User: The target is the RNA-binding S4 domain-containing protein from Sphingomonas, and the binder is a nanobody; each chain is numbered sequentially as shown.
Target sequence: MADTTLRLDQFLCFARFARTRSIAQALIGEGHIRLDGRAIHKSSAQVKVGSVLGLPVGGQVRVVRVEAIPDRRGPAPEAQACYRDLV
Starting nanobody sequence: QVQLQESGGGLVQAGGSLRLSCTASGRTDLILLMGWFRQAPGKDREFVAAINKRGTTTDNAGSVKGRFTISRDNAKNTVYLQMNSLKPEDTAVYYCAAIARLSASSPEVEFYWGQGTQVTVSS

Modelled complex:
């Protein structure tokens, strides 16, 4: 079983929570993202299937569980298939 | 501030069942969802199941789908995890989690954790 991970900044970009990787890095640097309950300040933090993210995006709270690790920033349906909204 | 109290862990043989309970107190008005994570020795804490405030959305990790059922009693601020068809691989400390807004107007959340309850499944 492959234990695939992706950097948090890449995940936020590929899953369309941030338009660019630079925007993802800025969002992470604000210190408001939670990964499995931990505050995350490092863009290189690893995301895997099953990770739970607390995301203050667009002035709204998103809590998502990662369903799949994306390998690119594809169309919105492809991105949406990579996570499940829990709220 | 949210405080969580778990109960219901124990020792059970493979194929058996257990029911975990978790009661929330404090700023329960800020809670968006509650759920369960677990941590086996030497492994990272992993998601098990979650249920939103209204009880309209539930989610289970793939490894427990069809065997574990999460439910809630809103009058008691309590969530339950019914664990059926238990396997030795389910052996872990189970943590109740509540994910809540930092304040009524905040877009930010915090995770609150119980102290954990041991579940041991013998073969």
């Amino acid at each position: 079983m492959a234990d695939t991970t992706l950097r948090l900044d890449q995940f936020l970009c590929f899953a369309r929570f941030a338009r660019t990787r630079s925007i993802a890095q800025a969002l992470i640097g604000e210190g408001h993202i939670r990964l499995d309950g931990r505050a995350i300040h490092k863009s290189s933090a690893q995301v895997k299937v099953g990770s739970v993210l607390g995301l203050p995006v667009g002035g709204q709270v998103r809590v998502v569980r990662v369903e799949a690790i994306p390998d690119r920033r594809g169309p919105a349906p492809e991105a949406q298939a990579c996570y499940r909204d829990l709220v | 501030q949210v405080q969580l109290q778990e109960s219901g862990g124990g020792l059970v043989q493979a194929g058996g069942s257990l029911r975990l309970s978790c009661t929330a107190s404090g700023r329960t008005d800020l809670i968006l969802l509650m759920g369960w994570f677990r941590q086996a020795p030497g492994k990272d804490r992993e998601f098990v199941a979650a249920i939103n405030k209204r009880g309209t959305t539930t989610d289970n990790a793939g490894s427990v789908k069809g065997r574990f059922t999460i439910s809630r009693d809103n009058a008691k601020n309590t969530v339950y995890l019914q664990m059926n068809s238990l396997k030795p691989e389910d052996t872990a400390v189970y943590y109740c989690a509540a994910i809540a807004r930092l304040s009524a107007s905040s877009p930010e959340v915090e995770f609150y954790w119980g102290q954990g309850t041991q579940v041991t499944v013998s073969s």
Both structures and outcomes here are computed, not measured: each reported effect rests on an interface score from a structure prediction model. The first step is F to L at position 111, in the nanobody's CDR3. What does F111 touch, and how does the mutation fare?

Reply: In the starting design, F111 packs against R34, D36, G37 and V52 of the target. Replacing it with leucine is predicted to destabilize the complex severely, so the starting design remains the best design so far. The model no longer settles on a trustworthy pose, which leaves no new contacts to describe. Leucine is nonpolar too, so the likely loss is the broad, flat aromatic ring.

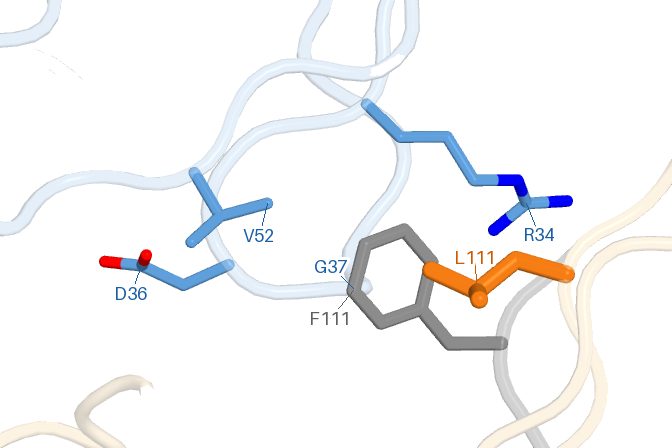
F to L at position 111, with the old side chain in gray, the new one in orange and target residues R34, D36, G37 and V52 in blue. Each close-up shows one of several predicted models, with close polar atoms joined by dashes; only those that persist from model to model count as bonds in the text.

User: What about F to E at the same position, 111?

Reply: The ring being replaced is the same one, resting on R34, D36, G37 and V52. Glutamate underperforms in silico by a wide margin, and F111 stays. Again the prediction gives no reliable placement. A plausible reason is that a charged side chain suits V52 poorly and is repelled by the like charge of D36, even with R34 nearby.

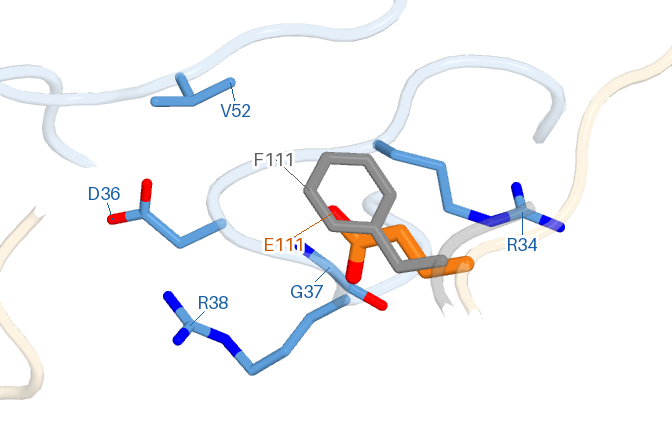
F to E at position 111, laid onto the earlier design's pose, near target residues R34, D36, G37, R38 and V52.

User: The next step is R to V at position 101, also in CDR3. Does the arginine matter?

Reply: R101 packs on the target's V61 and forms no salt bridge. With valine there, the predicted result is about the same, and the best design so far does not change. V101 makes only slight contact with V61. The arginine's charge has no partner here, which probably explains why it can be lost so cheaply.

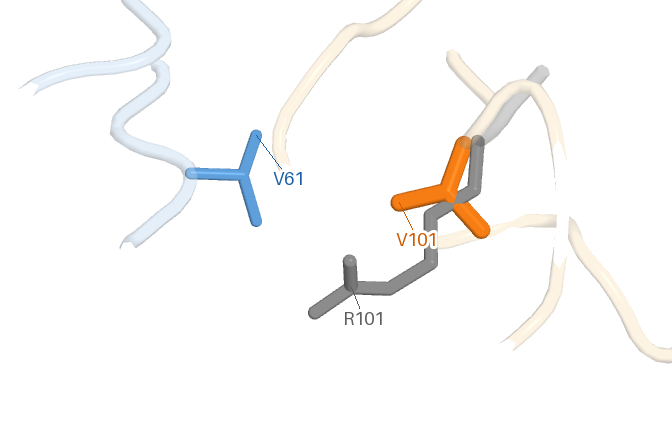
R to V at position 101, beside target residue V61.

User: V to L at position 109 adds some bulk to CDR3. What happens?

Reply: V109 starts out packed on V61. The mutation is predicted to destabilize the complex, and valine is kept. L109 actually gains contacts: it reaches G54 as well as V61, and its backbone hydrogen-bonds to R34. Elsewhere, though, the binder's L33 loses V63, and its P107 loses P56 and G59. The larger side chain may be disturbing its neighbors.

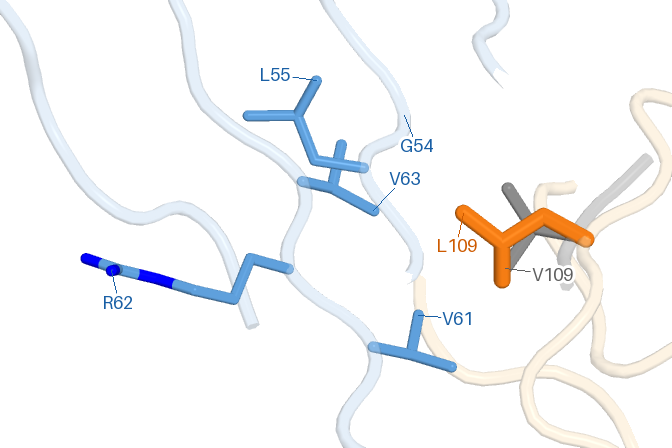
V to L at position 109, near target residues G54, L55, V61, R62 and V63.

User: Moving to CDR2, how does T to L at position 57 do?

Reply: T57 sits at the edge of the interface, lightly touching D85 and L86. The leucine version performs about the same in silico, so threonine stays in the best design so far. L57 does pack on L86, L33 picks up V87, and the backbone of T58 hydrogen-bonds to R84. The contacts don't show why these additions bring no predicted benefit.

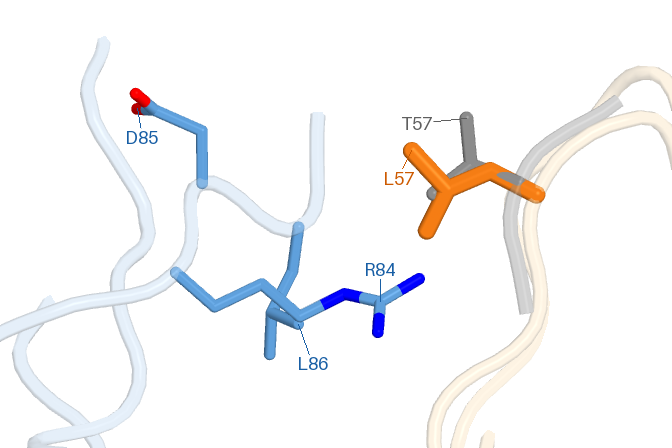
T to L at position 57, near target residues R84, D85 and L86.

User: Back in CDR3, what does E to L at position 108 do?

Reply: E108 hydrogen-bonds to H32 and packs against it. Giving up that bond for leucine is predicted to stabilize the complex, and L108 is carried forward in the new best design so far. The leucine packs on both H32 and P56, while P107 lets go of P56. Nonpolar contact with the proline probably suits this spot better than a charged side chain does.

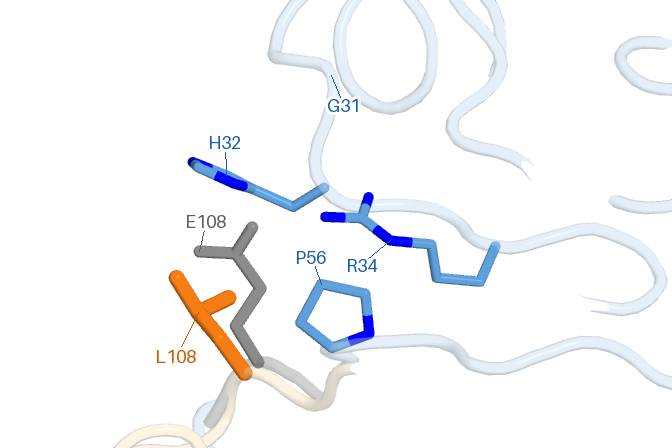
E to L at position 108, near target residues G31, H32, R34 and P56.

User: With L108 in place, consider D to L at position 59 in CDR2.

Reply: D59 forms salt bridges with two target arginines, R65 and R84, and packs on R84 and L86, although E67 nearby carries the same charge. Leucine is predicted to destabilize the complex strongly, so the aspartate stays. L59 still packs on R65, R84 and L86, and L33 gains V87. What has gone is the negative charge facing two positive ones, which is likely the main cost.

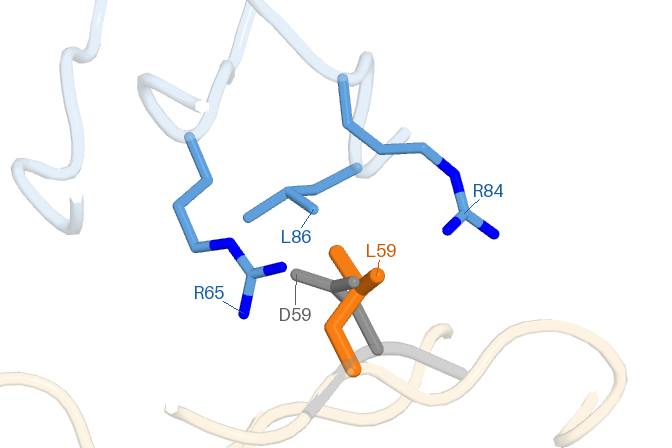
D to L at position 59, near target residues R65, R84 and L86.

User: And E to W at position 110, in CDR3?

Reply: E110 holds R34 through a salt bridge. Tryptophan underperforms in silico by a large margin, and E110 is retained. The new side chain scarcely meets R34, despite its size. Losing the charge that pairs with the arginine is the simplest explanation.

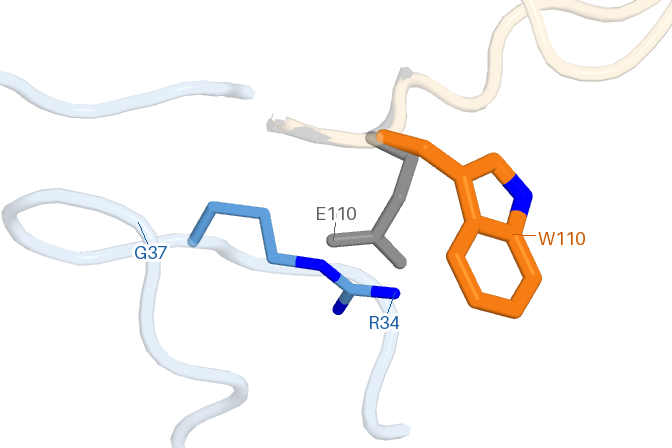
E to W at position 110, near target residues R34 and G37.

User: D to E at position 59 keeps the negative charge but lengthens the side chain. Is that tolerated?

Reply: The aspartate bridges both R65 and R84. Glutamate underperforms in silico, clearly though not drastically, and D59 remains. E59 packs on R84 and L86 and keeps the bridge to R84, but the one to R65 disappears, and E67 is still a like charge nearby. The extra length probably fits this pair of arginines less well.

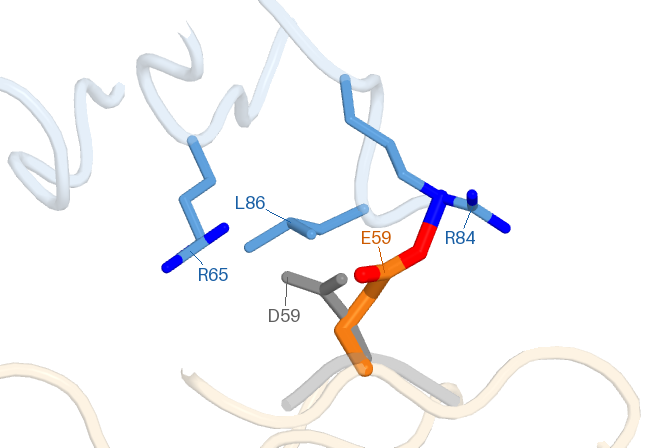
D to E at position 59, near target residues R65, R84 and L86.

User: Position 111 again, this time F to R. There is an acid, D36, close by. Does that help?

Reply: F111 still packs on R34, D36, G37 and V52. Arginine is predicted to destabilize the complex severely, leaving the best design so far as it was. No dependable pose emerges, so any pairing with D36 can't be confirmed. The arginine lacks the aromatic ring and brings a positive charge close to R34, which likely counts against it.

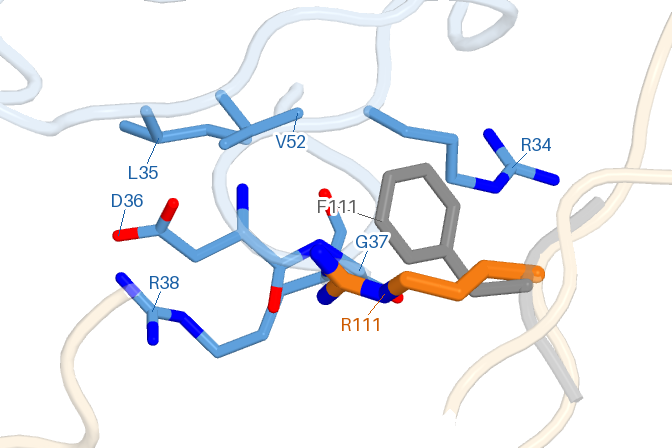
F to R at position 111, laid onto the earlier design's pose, near target residues R34, L35, D36, G37, R38 and V52.

User: How about D to I at position 59?

Reply: The same two salt bridges, to R65 and R84, are at stake. The isoleucine design falls far behind in silico, and the aspartate is kept. I59 packs on R65, R84 and L86, and L33 gains V87 while L32 loses V61. As with leucine, nonpolar packing appears unable to replace the missing charge.

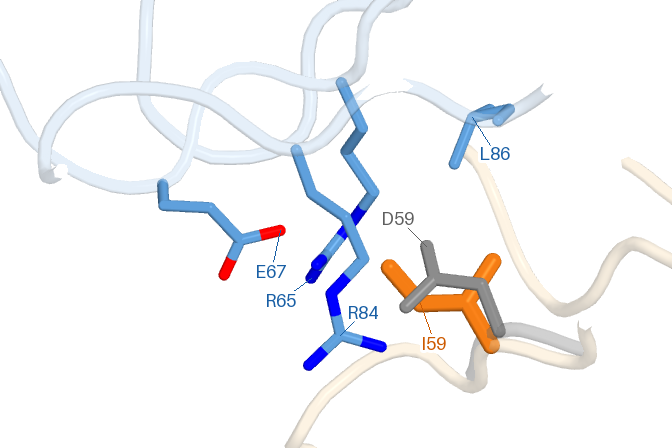
D to I at position 59, near target residues R65, E67, R84 and L86.

User: D to G at position 59 removes the side chain almost entirely. What is the effect?

Reply: This takes away the salt bridges and most of the packing on R84 and L86. The complex is predicted to be destabilized, but less than with leucine or isoleucine; D59 stays. G59 only grazes R65 and R84. L33 gains V87, L32 loses it, and P107 loses Q60. The missing charge fits the decline, but the contacts don't explain why glycine does less harm than the larger nonpolar residues.

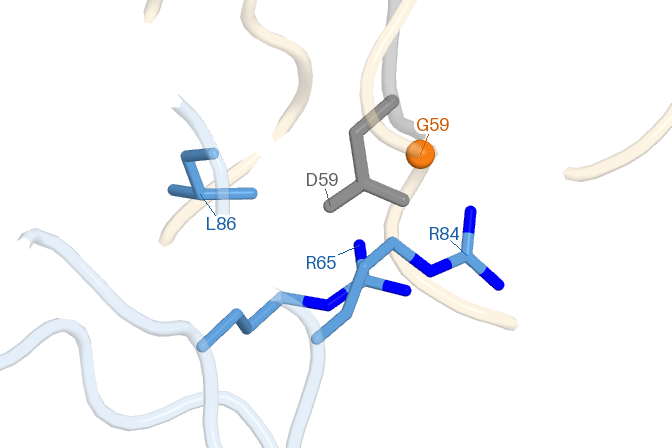
D to G at position 59, near target residues R65, R84 and L86.

User: D to S at position 29, in CDR1, also removes an acid. Does it matter?

Reply: D29 has no steady contact with the target. The swap leaves the predicted outcome essentially unchanged, and the best design so far keeps its aspartate. S29 doesn't touch the target steadily either, so a small effect is unsurprising.

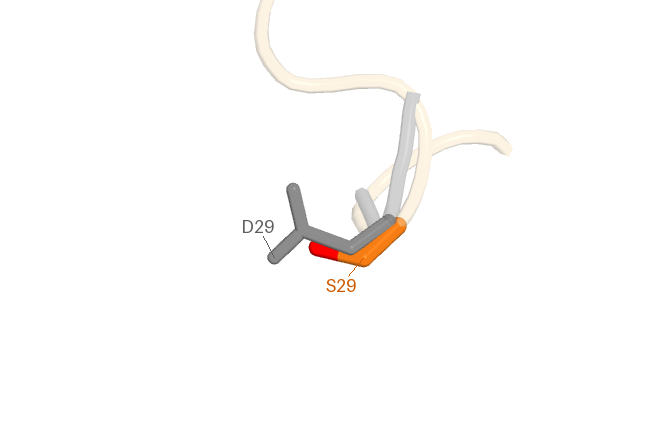
D to S at position 29, with no target residue close enough to be drawn.

User: L to Y at position 33, also in CDR1, offers a larger side chain with a hydroxyl. How does it do?

Reply: In the best design so far, L33 packs on L86. Tyrosine is predicted to destabilize the complex strongly, so leucine stays. Yet Y33 itself gains contacts: it packs on V63, L86 and V87 and hydrogen-bonds to the backbone of L86. R101 also packs on V61. Against that, L32 loses V87, and F111 loses D36 and V52. The added bulk may be paid for by those neighbors.

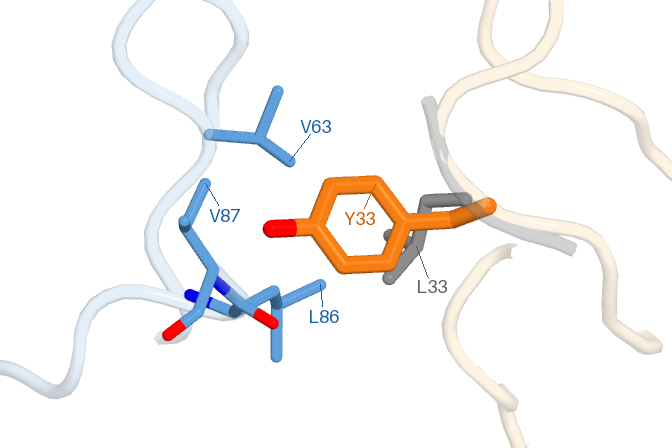
L to Y at position 33, near target residues V63, L86 and V87.

User: F to Y at position 111 retains the aromatic ring. Is that enough?

Reply: The phenylalanine packs on R34, D36, G37 and V52. Tyrosine underperforms in silico by a wide margin, and F111 holds its place. Y111 still packs on R34 and G37 but loses D36 and V52. The two differ by one hydroxyl, so its added polarity and size are probably unwelcome here.

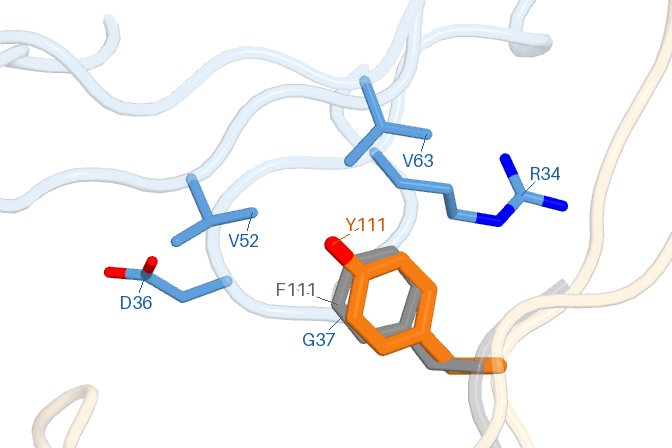
F to Y at position 111, near target residues R34, D36, G37, V52 and V63.

User: What about R to Q at position 101?

Reply: In the best design so far, R101 only skims V61. Glutamine gives a predicted result level with arginine's, so the arginine is left in place. Q101 touches V61 just as lightly. With so little contact either way, the side chain's identity seems to matter little.

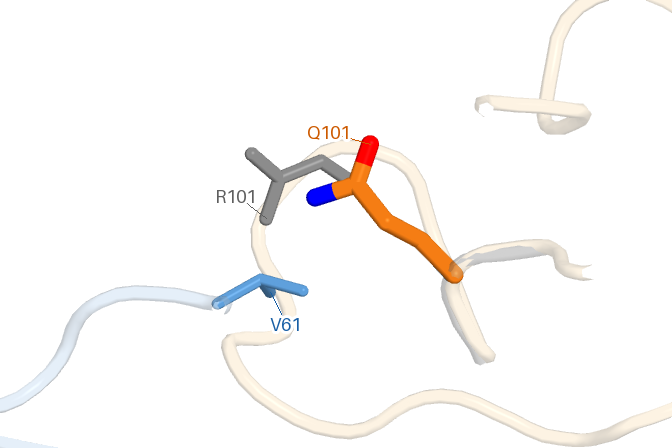
R to Q at position 101, beside target residue V61.

User: Position 57 in CDR2 comes up again, with T to K. What changes?

Reply: T57 makes only light contact with R84 and L86. Lysine outperforms it in silico, and K57 joins L108 in the new best design so far. Its side chain hydrogen-bonds to the backbone of D85 and packs on L86. Leucine at 57 offered the packing without that bond, so the lysine's polar end is a likely source of the gain, though leucine was tried before L108 was present.

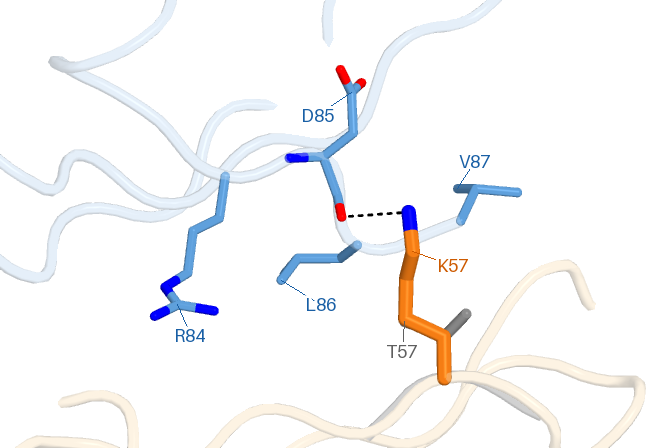
T to K at position 57, near target residues R84, D85, L86 and V87.

User: Next is I to L at position 99 in CDR3, a swap between residues of equal size and similar character.

Reply: I99 packs on V63. Even so, leucine is predicted to destabilize the complex strongly, and the isoleucine stays. L99 packs on V63 too. Around it, L33 trades V63 for V87, L32 and N52 each lose V87, and the backbone of N60 hydrogen-bonds to R65. The different side-chain shape may matter, but these contacts don't account for so large a drop.

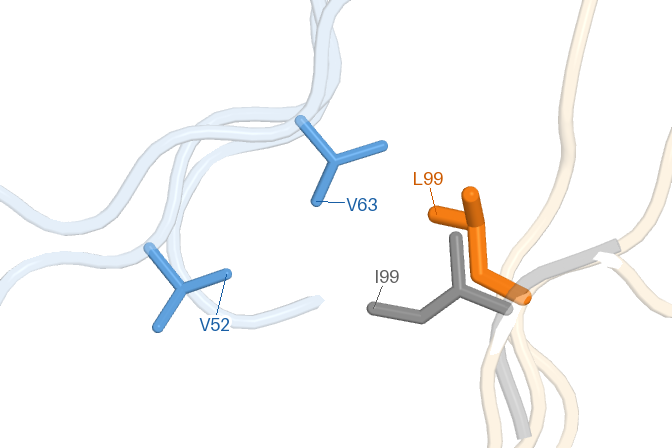
I to L at position 99, near target residues V52 and V63.

User: And L to V at position 33, in CDR1?

Reply: L33 packs on V63 and L86 in the best design so far. The valine version is predicted to stabilize the complex, so V33 is carried forward alongside L108 and K57. V33 packs on L86 and V87, giving up V63, and L32 loses V87. That is a trade of contacts rather than a clear gain. A smaller nonpolar side chain may simply fit better, but the contacts don't settle it.

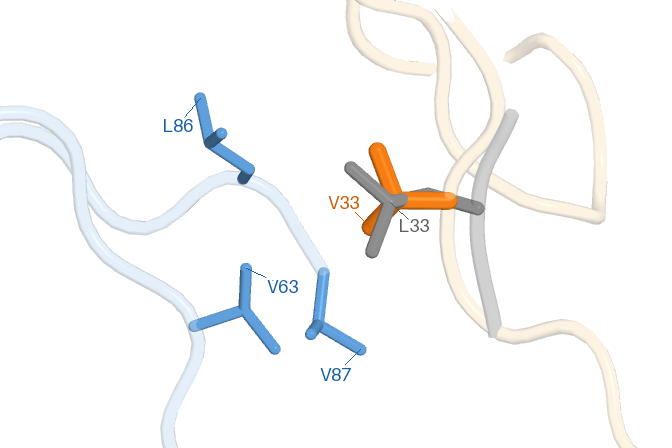
L to V at position 33, near target residues V63, L86 and V87.

User: Which design is the overall best, then?

Reply: It is the one carrying all three retained mutations: E to L at position 108, T to K at position 57 and L to V at position 33. It outperforms the starting design in silico by a wide margin, with a confidently predicted interface.
Final nanobody sequence: QVQLQESGGGLVQAGGSLRLSCTASGRTDLILVMGWFRQAPGKDREFVAAINKRGTKTDNAGSVKGRFTISRDNAKNTVYLQMNSLKPEDTAVYYCAAIARLSASSPLVEFYWGQGTQVTVSS

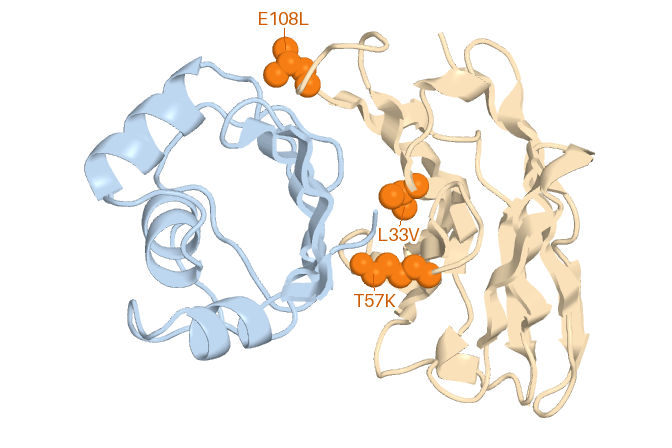
The whole final complex, with the target in pale blue, the binder in pale orange and the side chains that differ from the start, V33, K57 and L108, as orange spheres.

User: What does this target want from a binder?

Reply: The predictions favor matching charge where the target shows arginines and keeping nonpolar side chains elsewhere. At position 59, an aspartate facing R65 and R84 is preferred; glutamate, glycine, leucine and isoleucine all do worse. At 110, an acid paired with R34 is favored over tryptophan, the only alternative tried.

Position 111 wants phenylalanine against R34, D36, G37 and V52. Leucine, tyrosine, glutamate and arginine all fail badly there, so both the ring and its nonpolar character seem to count.

Around V61, V63 and L86, the fit is fussy. Isoleucine is favored over leucine at 99, valine over leucine at 109, and at 33 valine over leucine, with tyrosine far behind. Extra contacts at 33 or 109 do not guarantee a better prediction, so added bulk there is best avoided.

At the edges, a nonpolar leucine at 108 suits H32 and P56, and a lysine at 57 can both pack on L86 and hydrogen-bond to the backbone of D85. Positions 29 and 101 tolerate the changes tried and offer little to gain from them. All of this is what the model favors; whether any of these designs really binds is unknown.